The target is a transposon-transfer assisting protein from Bacillota, and the sequence shown may be one domain of it. The site is a mostly helical surface where hydrophobic and acidic side chains lie together. The binder is a 123-residue nanobody, numbered sequentially rather than by an antibody scheme. All structures and binding effects are computed, not measured, and may be mistaken.

Target sequence: MSKIVFENDELLVMAMFDGGTRRRTMDQIEEILPHVQDDDEVFPLAINTLNKLKQISEAEYLSLDLESYKQEPEESV

Starting nanobody: QVQLQESGGGLVQPGGSLRLSCAASGDILLIEDMGWYRQAPGHQRELVAVKDIAGITEYTESVKGRFTISRDNARKMVYLQMNSLKPEDTAVYYCNARVVLRGSTTGKPEDYWGQGTQVTVSS

Co-folded model of the target and the binder:
Amino acid sequence: MSKIVFENDELLVMAMFDGGTRRRTMDQIEEILPHVQDDDEVFPLAINTLNKLKQISEAEYLSLDLESYKQEPEESV
Amino acid sequence: QVQLQESGGGLVQPGGSLRLSCAASGDILLIEDMGWYRQAPGHQRELVAVKDIAGITEYTESVKGRFTISRDNARKMVYLQMNSLKPEDTAVYYCNARVVLRGSTTGKPEDYWGQGTQVTVSS
């Protein structure tokens, strides 16, 4: 079924806009689209993230939440 | 490493207008909020106006109808149009941005501040 793999920046977008469920997260990302439509970096990123979120279930989404919050750039430097 | 650079402050007579600009630069992935705070001598820094990435705005009551915030997400700019200025608007105005950095492993934005620009409303 959908072996959907999120890029790091997509996970950051999901973490930033995380609403606790896939649906709420998608709703929050969708709200920014009209305001970033001229941003050649953010708009395609948001669209790609949404398209991938559409392809997973709520259960699959919940399995991803912890990884979004556990990824640290460099441990205790 | 984000830098915020304000411009547009100055001295103006009551009833006058000024337009503040702020540019964000650095390793920015997304800016959740951009806005303006101000601090007069002897007072705490207070919110003036903020606009989030989805376009929702908030103003402190004393500036509603006189100030207008706008934001250019692609250029990472925020502006404050200040009309009908009053002596009580005299303060240092600070740009603020809540930023998610490129390469971060957390989606929690962090606050960045400019050095401030002086606005003085005086006859």

In the starting model, the nanobody's CDR1 loop lies against target Leu12, Met16 and Val42, and CDR2 meets Phe17, Ile32, His35 and Val36. CDR3 reaches Leu12, Met16 and Glu41. Each candidate is compared with the reference, the best design up to that point.

The first candidate changes Gly107 to Ala in CDR3, and predicted binding goes up. The glycine only grazes the target, whereas the alanine rests against target Ala15 and Met16 and forms a backbone-to-backbone hydrogen bond with Tyr69. The added methyl group probably fills a small hydrophobic space and steadies the loop. Elsewhere, binder Gly103 gains a backbone hydrogen bond to target Asp9, and binder Lys76 a salt bridge with Asp39. This candidate becomes the reference.

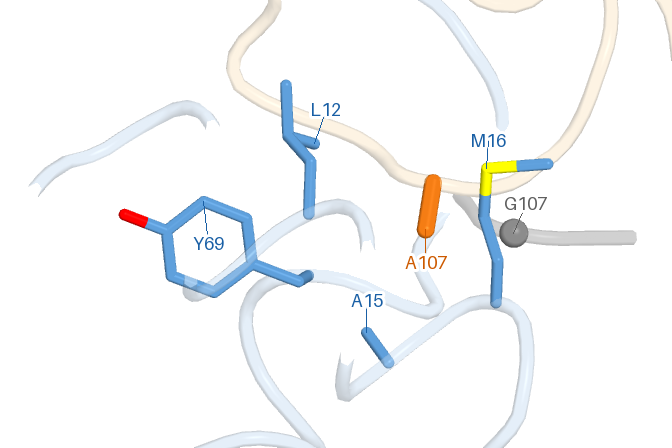
Gly107 to Ala beside target Leu12, Ala15, Met16 and Tyr69, with the old side chain in gray, the new one in orange and target residues in blue. These views use one predicted model apiece and draw its polar contacts as dashes; the discussion ignores those that don't recur across predictions.

With Gly103 changed to Asp in CDR3, computed affinity for the target decreases sharply. The backbone hydrogen bond to target Asp9 survives, but the new carboxylate sits close to that of Asp9. Repulsion between the negative charges is the likely cost.

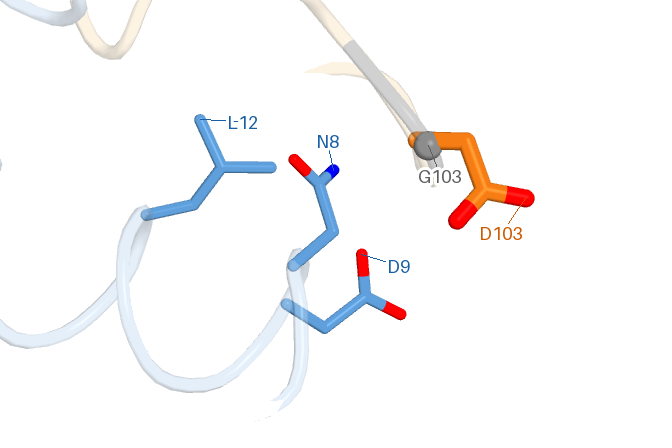
Gly103 to Asp, with target Asn8, Asp9 and Leu12.

If Gly103 is changed to Arg instead, binding is predicted to stay about the same. Arginine keeps the backbone hydrogen bond to target Asp9 but forms no salt bridge with it. The position can evidently hold a long side chain, though a positive charge brings no clear benefit. The reference keeps glycine.

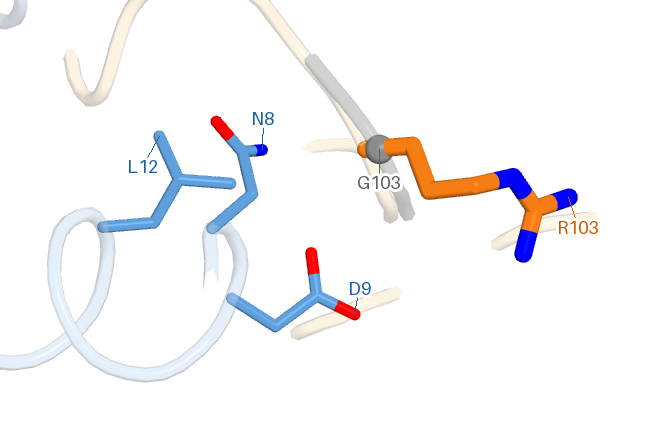
Gly103 to Arg, with target Asn8, Asp9 and Leu12.

For Leu101 to Glu in CDR3, modelled binding goes down steeply. Both side chains merely brush target Leu12, so the contacts do not explain the loss. An added negative charge may suit this acidic target poorly, or the leucine may help shape the loop.

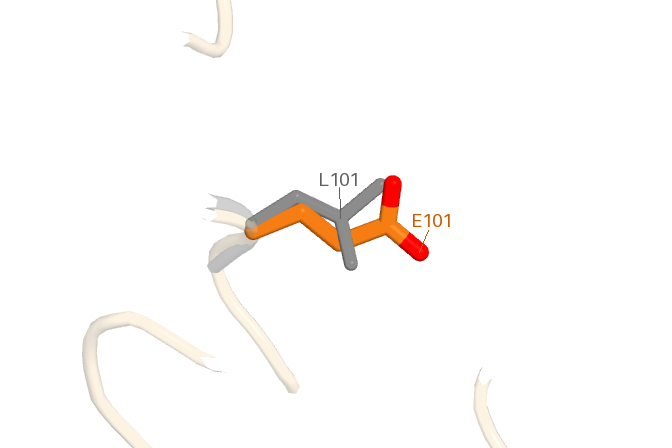
Leu101 to Glu, with no target residue near enough to be drawn.

The variant with Arg102 changed to Tyr, also in CDR3, has lower predicted affinity. Arginine forms salt bridges with target Asp9 and Glu41. Tyrosine lies against Asp9 and hydrogen-bonds to Glu41, but a neutral side chain appears to be an incomplete substitute for a cation between these acids.

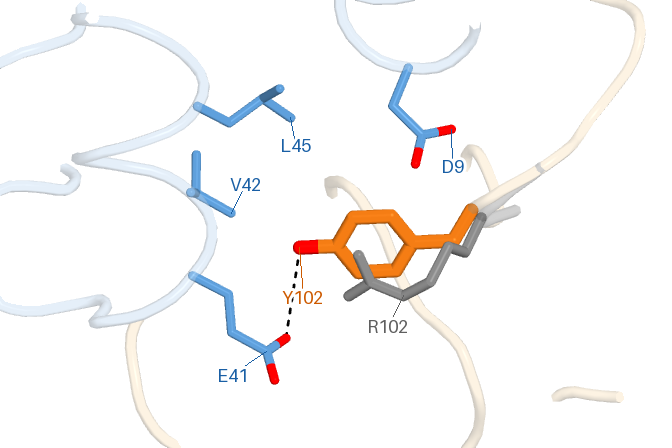
Arg102 to Tyr, with target Asp9, Glu41, Val42 and Leu45.

If Lys108 in CDR3 is changed to Arg, binding is expected to remain much as it is. Lysine lies along target Lys70 and Glu72 and forms a salt bridge with the latter. Arginine gives up that bridge, hydrogen-bonds to the Lys70 backbone and spreads along the stretch from Lys70 to Pro73. The exchange seems to be even, and lysine stays.

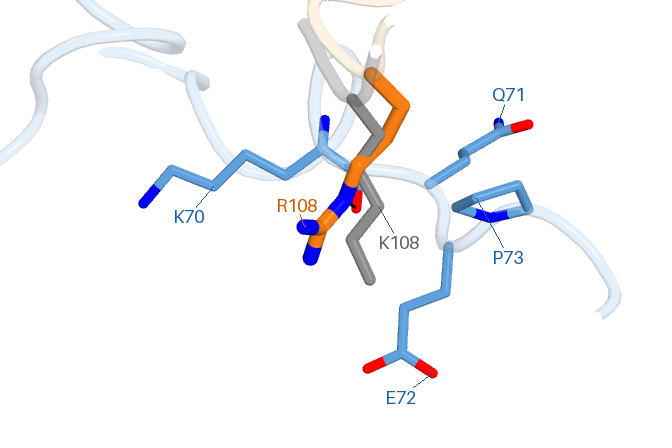
Lys108 to Arg, with target Lys70, Gln71, Glu72 and Pro73.

With Lys108 changed to Asn, predicted binding again holds level. The shorter, neutral side chain replaces the packing and salt bridge with hydrogen bonds to the backbone of target Lys70 and Gln71. A positive charge therefore looks dispensable here. The reference is unchanged.

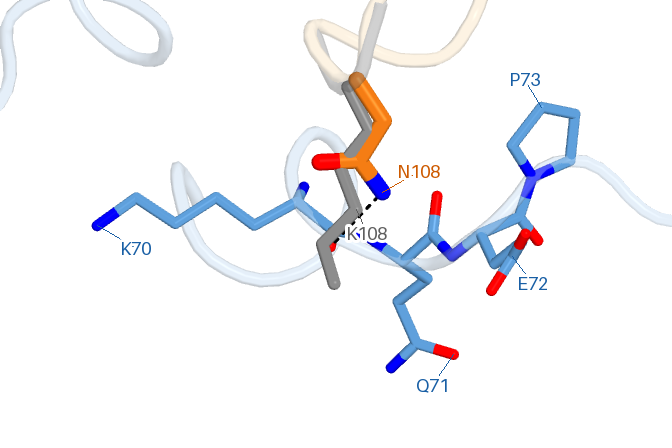
Lys108 to Asn, with target Lys70, Gln71, Glu72 and Pro73.

Changing Ile53 to Leu in CDR2 increases the computed affinity. The side chain's contact moves from target Val36 to Ile32, while binder Ala54 loses its backbone hydrogen bond to His35 and binder Ala74 its contact with Asp39. Leucine branches farther from the backbone and may fit this hydrophobic patch better, although the contacts alone do not account for the gain. The edit joins Ala107 in the reference.

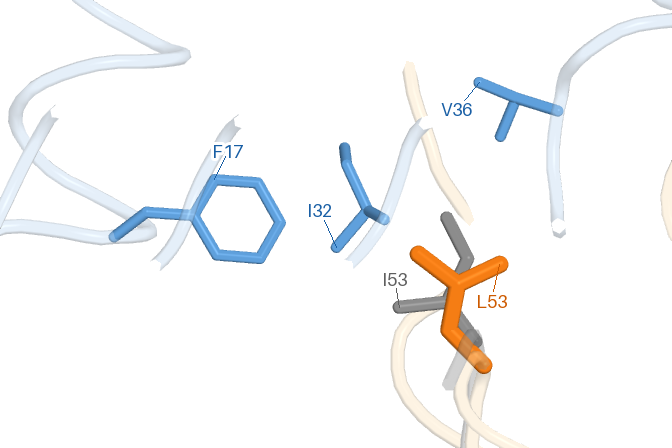
Ile53 to Leu, with target Phe17, Ile32 and Val36.

If Glu32 to Asn in CDR1 is introduced together with Val100 to Pro and Ala107 to Gly in CDR3, binding is predicted to weaken greatly. Pro100 keeps the valine's contact with target Met16, but Asn32 largely withdraws from that residue. Gly107 loses the packing against Ala15 and Met16 and the hydrogen bond with Tyr69. Binder Gly103 and Ser104 also lose backbone hydrogen bonds to target Asp9 and Asn8, which suggests a wider disturbance of CDR3. This candidate cannot apportion the loss among its edits.

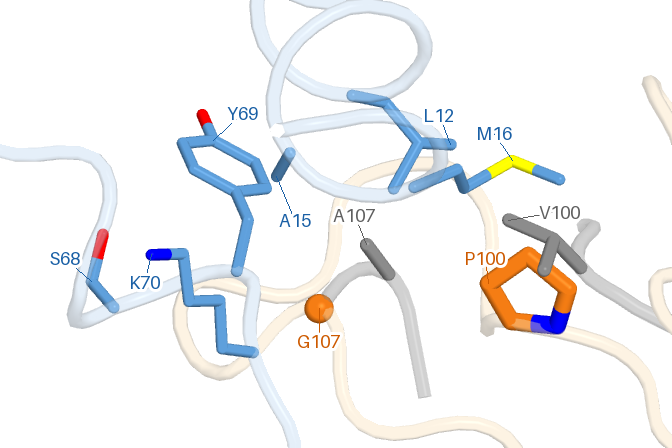
Ala107 to Gly and Val100 to Pro, with target Leu12, Ala15, Met16 and Ser68 to Lys70.

When Gly103 to Asp is tested on the reference that carries Leu53, predicted binding falls a long way. As before, the backbone hydrogen bond remains while the carboxylate sits near target Asp9. The repeat in a second background supports charge repulsion as the cause.

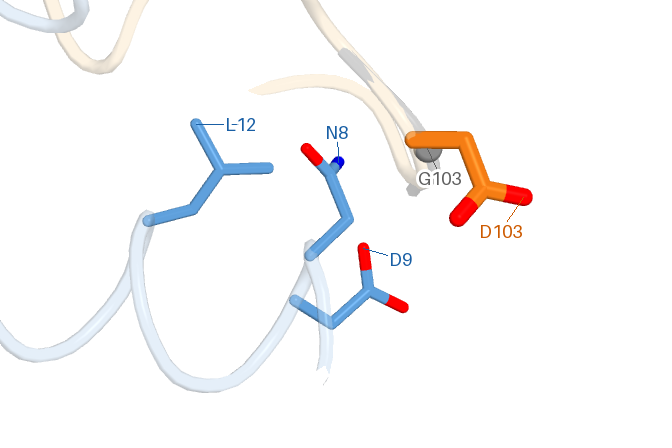
Gly103 to Asp in the Leu53 background, with target Asn8, Asp9 and Leu12.

The variant with Gly103 changed to Ala shows decreased affinity in the model. Alanine has no lasting contact with the target, so the backbone hydrogen bond to Asp9 is gone, and binder Leu29 and Ser104 lose contact with target Asp9 and Leu12, respectively. Size alone is an unlikely cause, since arginine is tolerated in the earlier background. Loss of the hydrogen bond may be what matters.

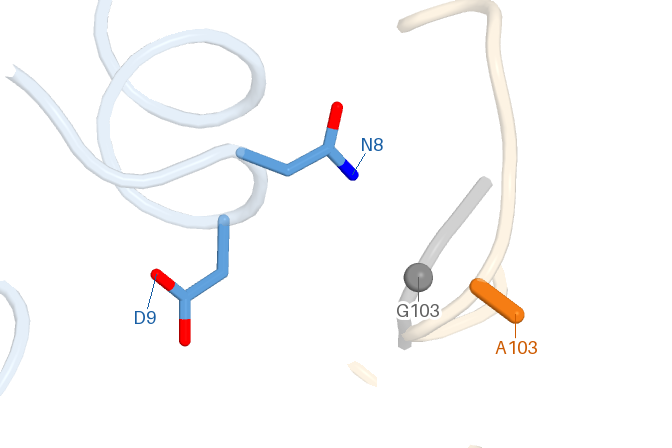
Gly103 to Ala, with target Asn8 and Asp9.

If Lys108 is changed to Gly, binding is expected to weaken markedly. The packing against target Lys70 and Glu72 and the salt bridge disappear, leaving only glancing contact with Tyr69 and Glu72. Because arginine and asparagine both serve, the likely need is for some side chain that engages this stretch. Glycine may also make the loop too flexible.

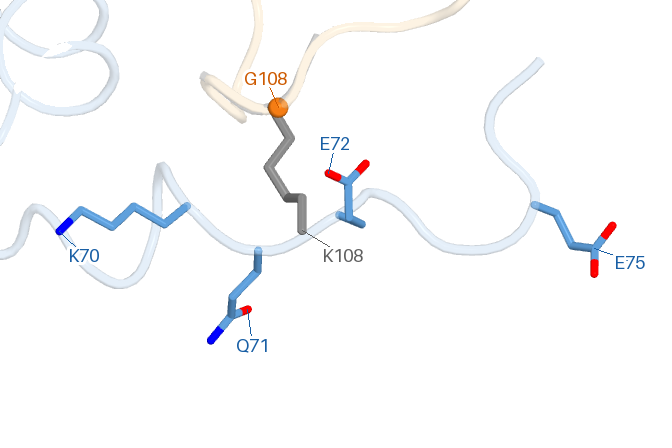
Lys108 to Gly, with target Lys70, Gln71, Glu72 and Glu75.

For Leu30 to Tyr in CDR1, predicted binding drops heavily. In the reference, leucine nestles among target Met16, Phe17 and Val42. The variant cannot be placed reliably on the target, so its contacts are unknown. A plausible reading is that the larger ring and its hydroxyl do not fit this hydrophobic pocket.

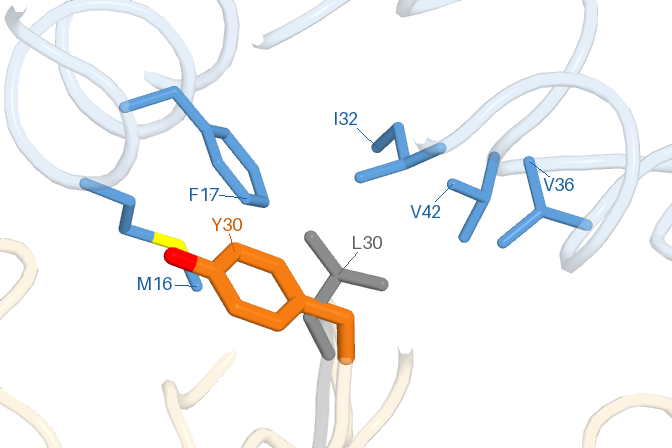
Leu30 to Tyr, laid onto the reference's pose, with target Met16, Phe17, Ile32, Val36 and Val42.

Returning Ala107 to Gly, this time alone, greatly decreases the computed affinity. The backbone hydrogen bond with target Tyr69 persists, but the packing against Ala15 and Met16 is lost, as is the bond from binder Gly103 to target Asp9. This points to the methyl group as the valuable feature. It also shows that this edit could suffice to explain the loss in the earlier triple variant.

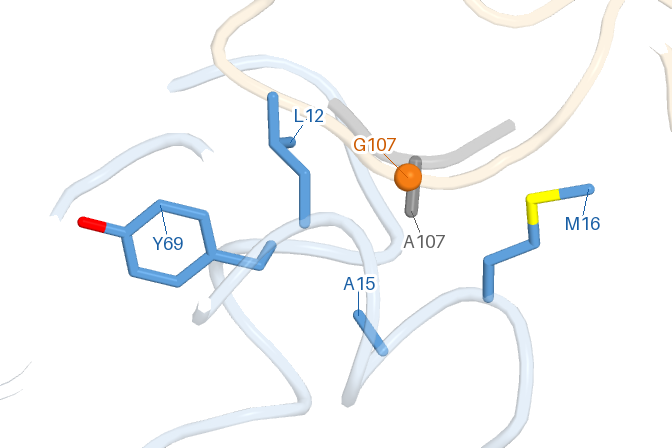
Ala107 to Gly, with target Leu12, Ala15, Met16 and Tyr69.

If Leu30 is changed to Ala, binding is predicted to become much weaker. Alanine still touches target Met16 but no longer reaches Phe17 or Val42, and binder Ser104 and Thr106 lose their contacts with target Leu12 and Tyr69. Together with the tyrosine result, this suggests that the pocket calls for a hydrophobic side chain of about leucine's size.

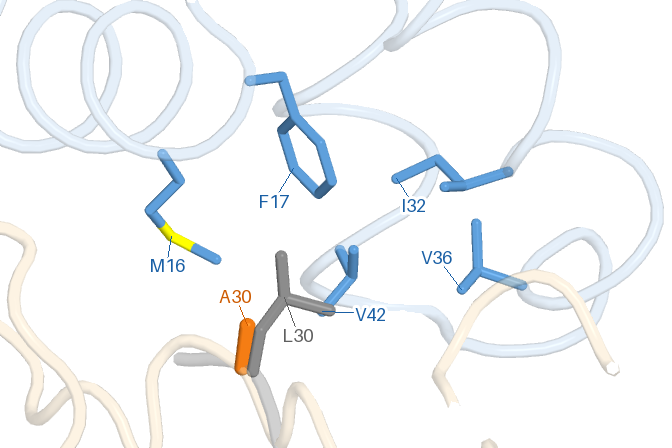
Leu30 to Ala, with target Met16, Phe17, Ile32, Val36 and Val42.

With Ala54 to Ile in CDR2 combined with Lys108 to Tyr and Glu110 to Gln in CDR3, modelled binding rises. Where alanine only skims target His35, isoleucine lies against Glu31, Ile32 and His35. Tyr108 gives up the salt bridge and rests on Glu72 and Pro73. Gln110 also meets Pro73, whereas the glutamate has no stable contact. Broader packing and the removal of a negative charge near an acidic stretch may both help, but no edit can be credited alone. All three enter the reference.

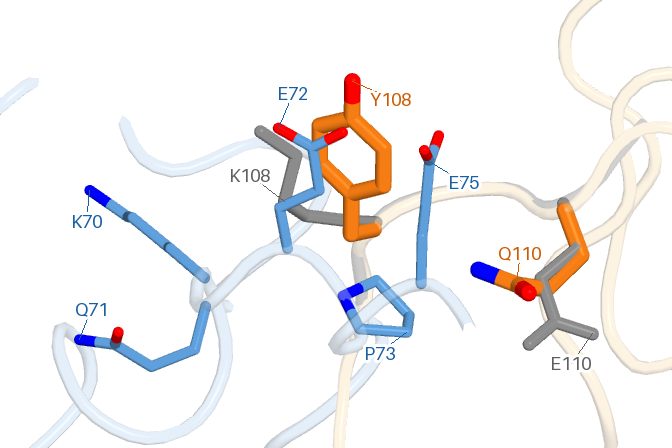
Lys108 to Tyr and Glu110 to Gln, with target Lys70 to Pro73 and Glu75.

The variant with Tyr108 changed to Arg maintains its predicted affinity. Arginine leaves target Pro73, runs along Lys70, Gln71 and Glu72, and restores the salt bridge with Glu72. The aromatic ring thus seems unnecessary for the preceding gain, in keeping with this position's tolerance. The reference retains tyrosine.

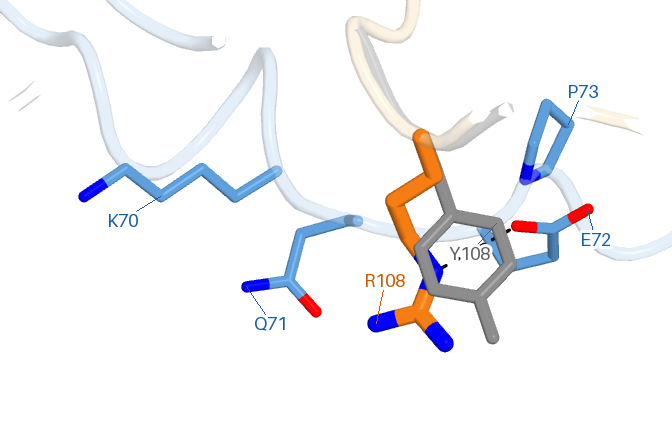
Tyr108 to Arg, with target Lys70, Gln71, Glu72 and Pro73.

If Arg102 is changed to Ile, binding is expected to weaken. The salt bridge with target Glu41 is lost, and isoleucine makes only marginal contact with Asp9. As with tyrosine, the missing positive charge is the probable reason, and arginine stays.

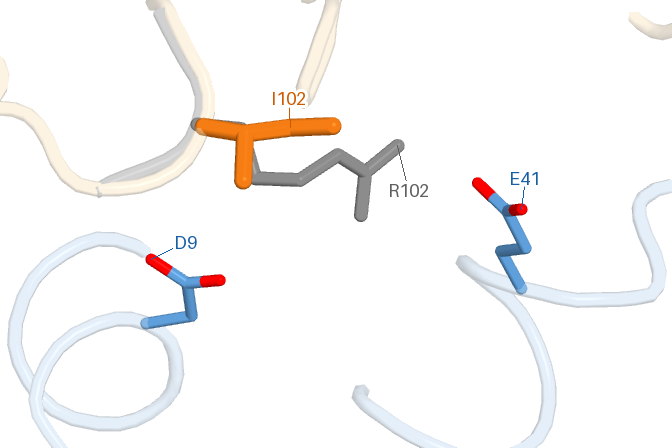
Arg102 to Ile, with target Asp9 and Glu41.

The best design overall carries Ile53 to Leu, Ala54 to Ile, Gly107 to Ala, Lys108 to Tyr and Glu110 to Gln. It is predicted to bind far better than the starting nanobody, and its interface is modelled with confidence.

Final nanobody: QVQLQESGGGLVQPGGSLRLSCAASGDILLIEDMGWYRQAPGHQRELVAVKDLIGITEYTESVKGRFTISRDNARKMVYLQMNSLKPEDTAVYYCNARVVLRGSTTAYPQDYWGQGTQVTVSS

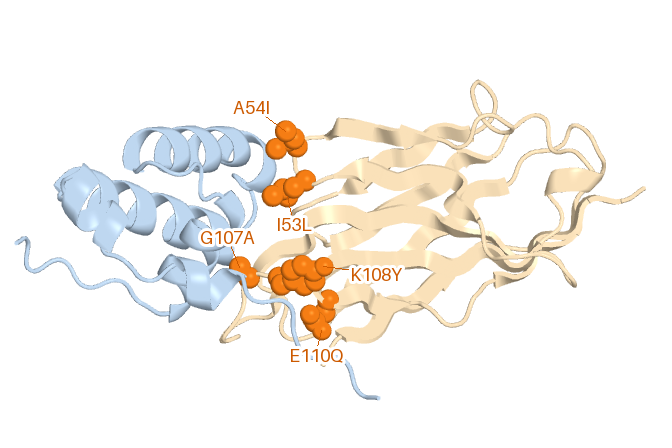
The final complex, with the target in pale blue, the binder in pale orange and the side chains that differ from the start as orange spheres.

For this target, the predictions favor closely fitted hydrophobic side chains around its Met16. Binder position 30 does best with leucine, which reaches Met16, Phe17 and Val42, and position 107 with alanine, whose methyl group meets Ala15 and Met16. Beside target Ile32, leucine is preferred to isoleucine at binder position 53. Ile54 and Gln110 extend the interface, though they are supported only as part of a combined edit.

At the target's acidic Asp9 and Glu41, the predictions favor arginine at binder position 102 and a residue at 103 that preserves the backbone hydrogen bond to Asp9, as glycine does. Binder position 108 needs a side chain that engages target Lys70 to Pro73, with lysine, arginine, asparagine and tyrosine all serving. They argue against acidic residues at binder positions 101 and 103, alanine at 103, glycine at 107 or 108, neutral replacements for Arg102, and side chains much larger or smaller than leucine at 30.